Antibody Fv against a Pedobacter Zn-ribbon protein (DUF2116 family): mutant notes

The antibody covered a mixed surface of the target, a DUF2116 family Zn-ribbon domain-containing protein from Pedobacter. Greasy side chains from its helices lay at the centre, with charged and polar groups from helices and loops around them. All structures and outcomes here were computed, not measured, so every effect on binding is a prediction from modelled complexes.

Target sequence: MGNCLDCGKKLSGRLDKKFCDDYCRGHYNNELNKNKNTALKEINSILKKNAAILQKLEEKGVTKLTQQMLIVAGFDFNFFTHQLSGQAGEVYNCCYNYGYCFVTENELVLKVIGDRNKF
Starting design, heavy and light variable domains: VH: EVQLLESGGGVVQPGGSLRLSCAASGFDISNYAMNWVRQAPGRGLEWVSAISGSGGSTYYADSVKGRFTISRDNSKNTLYLQMNSLRAEDTAVYYCAKDKKAFYGSYFSGSLSYWGQGTLVTVSS VL: DIVMTQSPLSLPVTPGEPASISCRSSQSLDVFDISNGLDWYLQKPGQSPQLLIYLASDRASGVPDRFSGSGSGTDFTLKISRVEAEDVGVYYCMQKLLTPVTFGQGTRLEIK

H: marks the binder's heavy chain and L: its light chain, each numbered sequentially; residues without a prefix belong to the target. In the starting model, CDR-H3 lay over I71 and F77, with H:K101 in a salt bridge to D76 and backbone hydrogen bonds from H:A102, H:S106, H:F108 and H:S109 to N78, Q67 and Q68. CDR-L1 covered L57, V62, M69, V72 and A73, and L:D33 formed a salt bridge with K60. L:L55 packed against V72. Each mutant below was compared with the working design of the moment.

The first mutant was H:F103->E/L:I34->P, with one swap in CDR-H3 and one in CDR-L1. It was predicted to be strongly deleterious, and the working design stayed as it was. H:F103 had packed against I71 and F77, and L:I34 against K56, L57 and A73. The model gave no reliable placement for the mutant, so its new contacts can't be read. A likely factor is the negative charge of glutamate, poorly suited to a nonpolar patch.

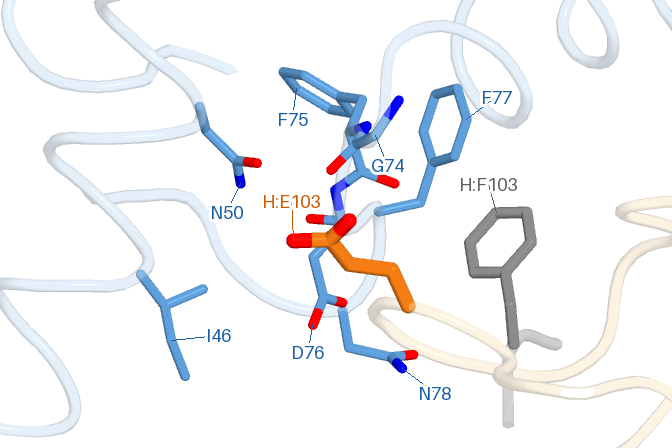
H:F103->E, with the old side chain in gray, the new one in orange and target residues including I46, F75 and F77 in blue, the mutant laid onto the earlier pose. Each close-up shows one of several predicted models, with close polar atoms joined by dashes; a bond that most other predictions lack is treated as absent in the text.

Next came H:F103->M/L:V31->F, again pairing CDR-H3 with CDR-L1. The prediction was strongly deleterious, and neither swap was kept. L:V31 had sat against M69 and V72, and H:F103 against I71 and F77. All the side chains involved are nonpolar, so polarity doesn't explain the result. Phenylalanine's extra bulk at L:31 may have been hard to fit, but without a dependable pose that remains a guess.

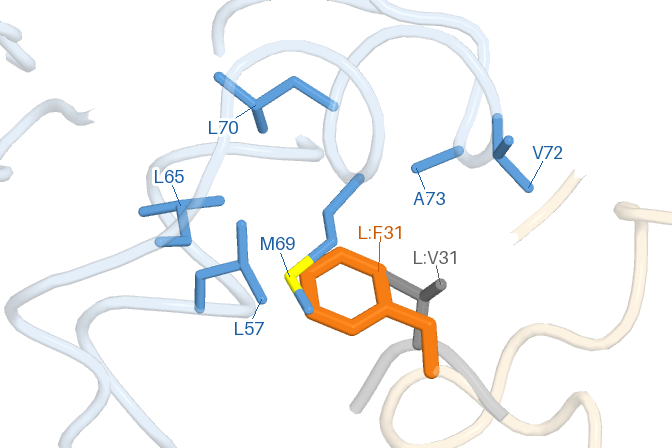
L:V31->F beside target residues including L57, M69 and V72.

H:F103->D/L:F32->R put a charge at both positions. This mutant, too, was predicted to be strongly deleterious, and the working design was unchanged. L:F32 had packed against L57, V62 and M69, a nonpolar group in which a charged arginine would probably be poorly accommodated. The modelled pose was again too uncertain to show what replaced those contacts, or which swap did more harm.

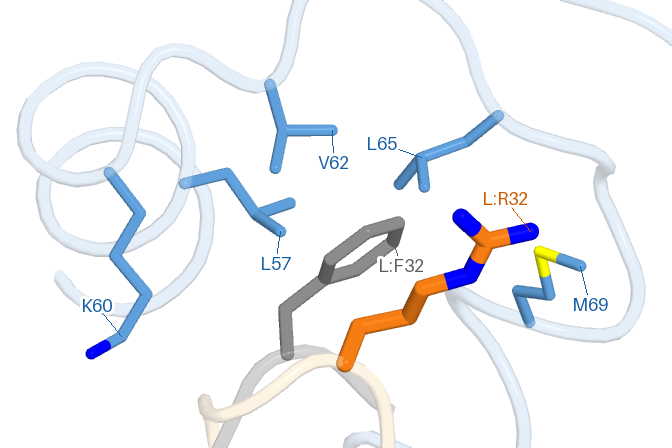
L:F32->R beside target residues including L57, V62 and M69.

H:S106->K/L:F32->Y changed one residue in CDR-H3 and one in CDR-L1. It was predicted to be beneficial and became the working design. H:S106 had packed against E105 and used its backbone to hydrogen-bond Q67. H:K106 instead packed against F102, and its side chain hydrogen-bonded the backbone of E105. L:Y32 kept L57 and V62 but lost M69. H:Y104 gained a backbone hydrogen bond to N78, and H:Y107 new packing on Q67 and F77. Lysine's longer side chain plausibly helped it reach F102, though the two swaps weren't separated.

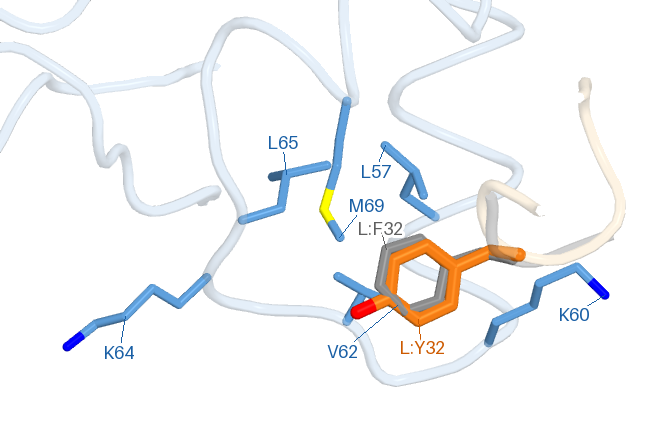
L:F32->Y beside target residues including L57, V62 and M69.

H:F103->L/L:I34->L replaced two nonpolar residues with leucine. The effect was predicted to be beneficial, and both swaps were carried forward. The listed contacts did not change: H:L103 still packed against I71, and L:L34 against K56, L57 and A73. Leucine is nonpolar and suits both places, but the contacts don't show why it should improve on what was there.

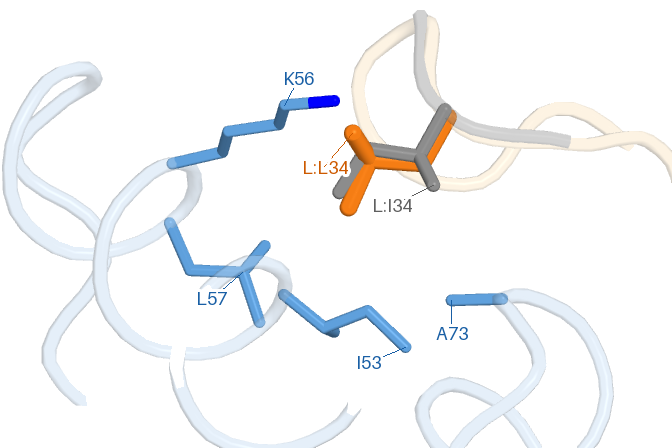
L:I34->L beside target residues I53, K56, L57 and A73.

In H:F108->G/L:Y32->W, CDR-H3 lost a large side chain while CDR-L1 gained a larger one. Predicted effect: strongly deleterious, so neither swap was adopted. L:W32 kept L57, V62 and L65 and added M69. The losses were in CDR-H3, where the backbone hydrogen bonds of H:F108 to Q68 and H:A102 to N78 disappeared, along with the packing of H:L103 on I71. Glycine has no side chain to help hold the loop, which may have contributed.

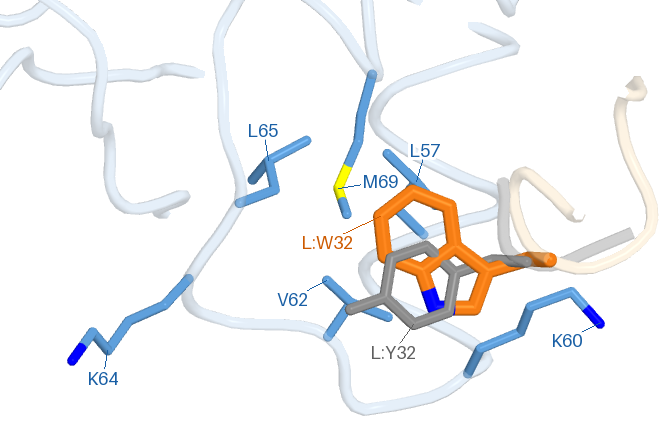
L:Y32->W beside target residues including L57, V62, L65 and M69.

H:L103->R/L:L55->Q exchanged two leucines for polar residues, in CDR-H3 and CDR-L2. The mutant was predicted to be strongly deleterious and was dropped. H:R103 no longer packed on I71 and made a backbone hydrogen bond to N78 instead, while those of H:A102 and H:Y104 to N78 were lost. L:Q55 traded packing on V72 for a side-chain hydrogen bond to that residue's backbone. A charged side chain probably suited the nonpolar I71 less well than leucine, though the pair leaves the blame shared.

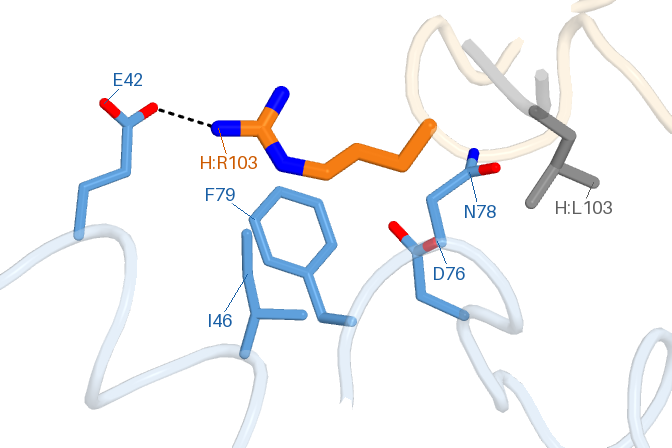
H:L103->R beside target residues including D76, N78 and F79, with the old binder laid onto the new pose.

H:A102->D/L:S35->Y introduced an acid in CDR-H3 and an aromatic ring in CDR-L1. Again the prediction was strongly deleterious, and the working design stood. The binder shifted on the target. H:A102 lost its backbone hydrogen bond to N78, and H:K101 its salt bridge with D76. L:Y35 packed on V72 and A73 but gave up the hydrogen bond from L:S35 to the backbone of V72. An added negative charge near D76 was plausibly unfavorable.

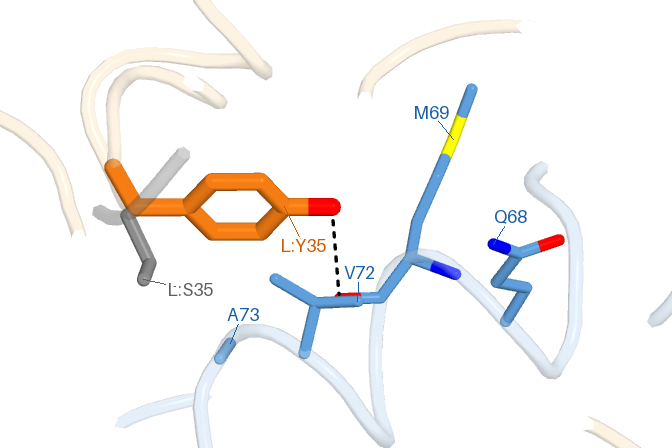
L:S35->Y beside target residues Q68, M69, V72 and A73.

L:Y32->F/L:S35->I altered CDR-L1 alone. It was predicted to be strongly deleterious and was not kept. L:F32 held L57, V62 and L65 and gained M69; L:I35 packed on V72 and A73 without the serine's hydrogen bond. Yet the heavy chain also lost the H:K101 salt bridge to D76 and the H:A102 hydrogen bond to N78. Isoleucine's greater bulk at L:35 may have disturbed the fit, but the local contacts alone don't account for so large a drop.

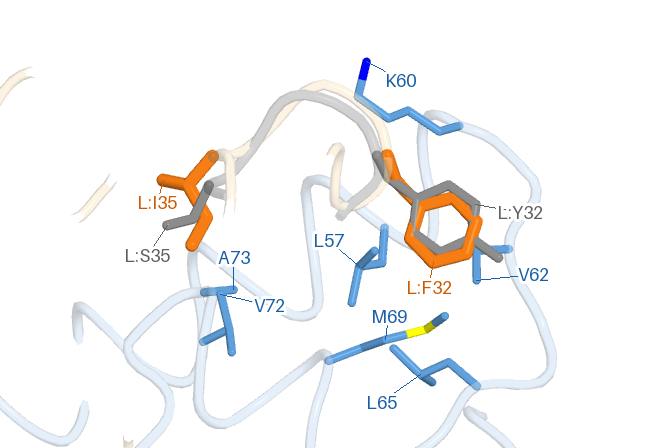
L:Y32->F and L:S35->I beside target residues including L57, M69, V72 and A73.

H:F108->T/L:L34->F paired a smaller residue in CDR-H3 with a larger one in CDR-L1. A strongly deleterious effect was predicted, and both swaps were left out. L:F34 kept K56, L57 and A73 and added I53. H:T108, however, had no lasting contact with the target, and the backbone hydrogen bond to Q68 was gone. Packing of H:L103 on I71 and the L:S35 hydrogen bond to V72 were lost too. Threonine may simply have been too small to replace phenylalanine.

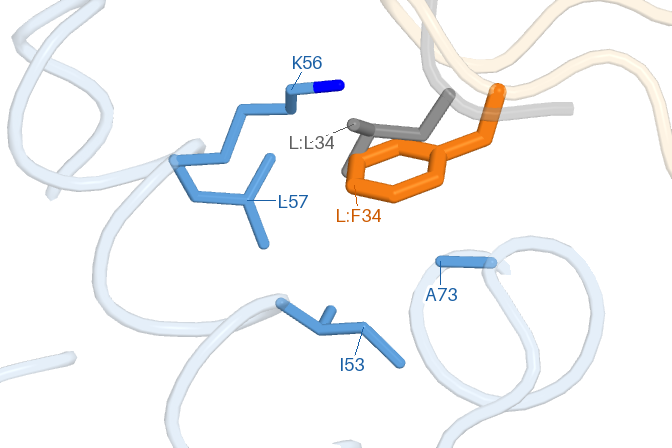
L:L34->F beside target residues I53, K56, L57 and A73.

H:F108->V/L:S35->M placed a nonpolar residue at each site. This was predicted to be strongly deleterious, and the working design didn't move. H:V108 made only marginal contact with Q68 and I71 and lost the backbone hydrogen bond to Q68. L:M35 packed on V72 and A73 but could not replace serine's hydrogen bond. H:K106 also came away from F102. Both size changes, smaller at H:108 and larger at L:35, may have mattered.

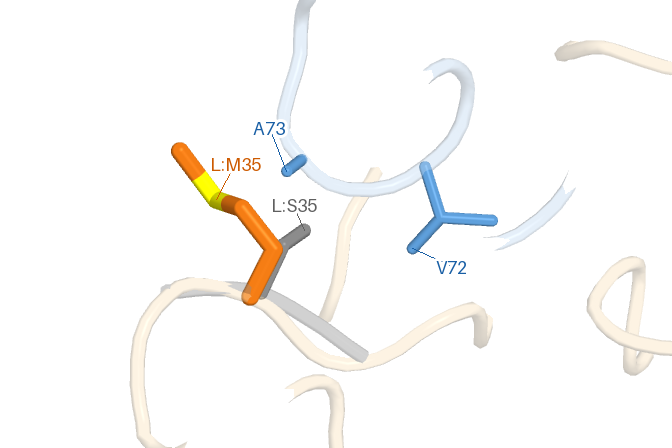
L:S35->M beside target residues V72 and A73.

H:G110->L/L:S35->G added a side chain in CDR-H3 and removed one in CDR-L1. The mutant was predicted to be beneficial and became the working design. Neither new residue did much directly: H:L110 only grazed Q68, and L:G35 only grazed V72. Hydrogen bonds appeared elsewhere, from H:S57 to E105, H:Y59 to N106 and H:K106 to Q67, while H:S109 lost its own to Q68. Those gains fit the better prediction, but the contacts don't show how the swaps produced them.

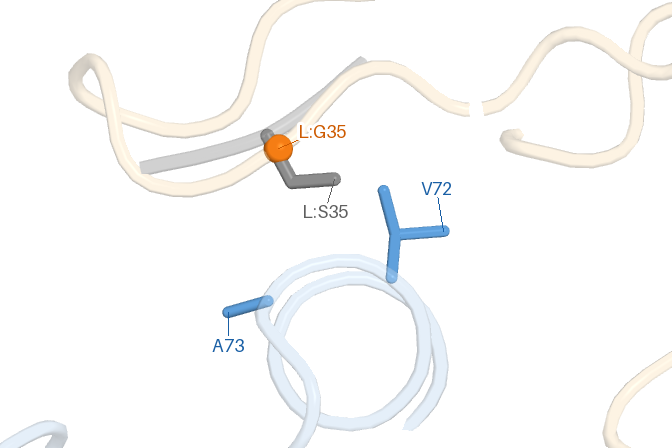
L:S35->G beside target residues V72 and A73.

H:F108->M/L:L55->F exchanged nonpolar residues in CDR-H3 and CDR-L2. It was predicted to be neutral, so the working design was retained. By this stage H:F108 touched Q68 and I71 only lightly, and H:M108 did the same. L:F55 packed on V72 as leucine had. Keeping a sizeable nonpolar side chain at both sites probably explains the small effect.

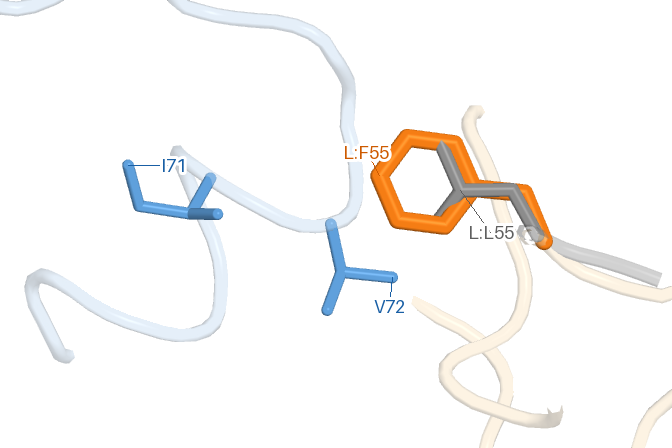
L:L55->F beside target residues I71 and V72.

H:Y107->A/H:L110->G trimmed two CDR-H3 side chains, the second returning to the starting residue. It was predicted to be deleterious, and neither swap was taken up. H:Y107 had packed on Q67, F77 and F102; H:A107 reached only Q67 and I71. H:K106 lost its contacts with Q67 and F102, and H:Y59 its hydrogen bond to N106, although H:S109 regained one to Q68. Alanine is probably too small to cover what tyrosine did, but H:L110->G may share the effect.

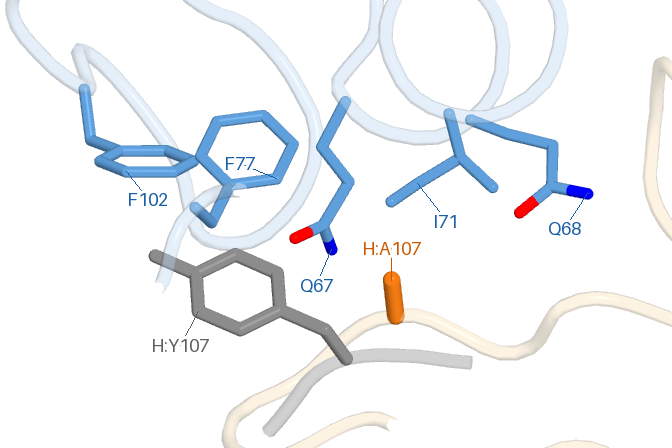
H:Y107->A beside target residues Q67, Q68, I71, F77 and F102.

The best design overall was therefore the one carrying H:F103->L/H:S106->K/H:G110->L/L:F32->Y/L:I34->L/L:S35->G, predicted to be strongly beneficial relative to the start.

Final design, heavy and light variable domains: VH: EVQLLESGGGVVQPGGSLRLSCAASGFDISNYAMNWVRQAPGRGLEWVSAISGSGGSTYYADSVKGRFTISRDNSKNTLYLQMNSLRAEDTAVYYCAKDKKALYGKYFSLSLSYWGQGTLVTVSS VL: DIVMTQSPLSLPVTPGEPASISCRSSQSLDVYDLGNGLDWYLQKPGQSPQLLIYLASDRASGVPDRFSGSGSGTDFTLKISRVEAEDVGVYYCMQKLLTPVTFGQGTRLEIK

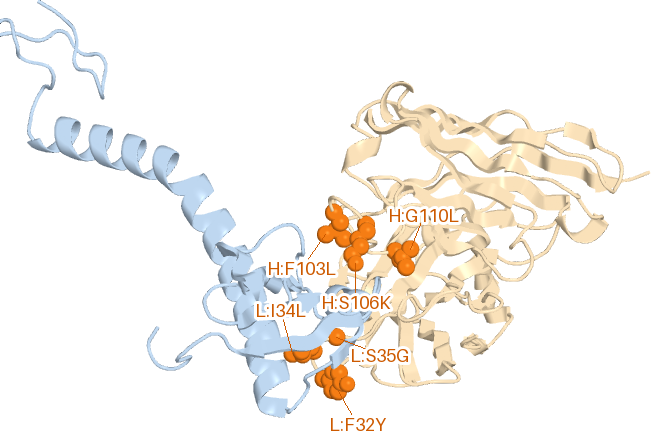
The whole final complex, with the target in pale blue, the binder in pale orange and the side chains that differ from the start as orange spheres.

For this target, the predictions favor a nonpolar light-chain face bordered by well-placed charges. L:V31, L:Y32, L:L34 and L:L55 covered L57, M69, V72 and their neighbours. Leucine at L:34 and tyrosine at L:32 were in favored mutants, while arginine at L:32 and proline at L:34 were in poor ones. At L:35 small looks better: glycine was in a favored pair, and tyrosine, isoleucine and methionine all came with large predicted losses. At the rim, H:K101 faced D76 and L:D33 faced K60; neither was varied, but opposite charges suit both places.

In CDR-H3, the predictions favor leucine at H:103 and speak against acids or arginine there, lysine at H:106 for E105, Q67 and F102, and a large aromatic at H:107. A sizeable nonpolar residue at H:108 looks safer than glycine, threonine or valine, and an acid at H:102 is best avoided. Since every mutant carried two swaps, these are leanings for each position, not isolated effects.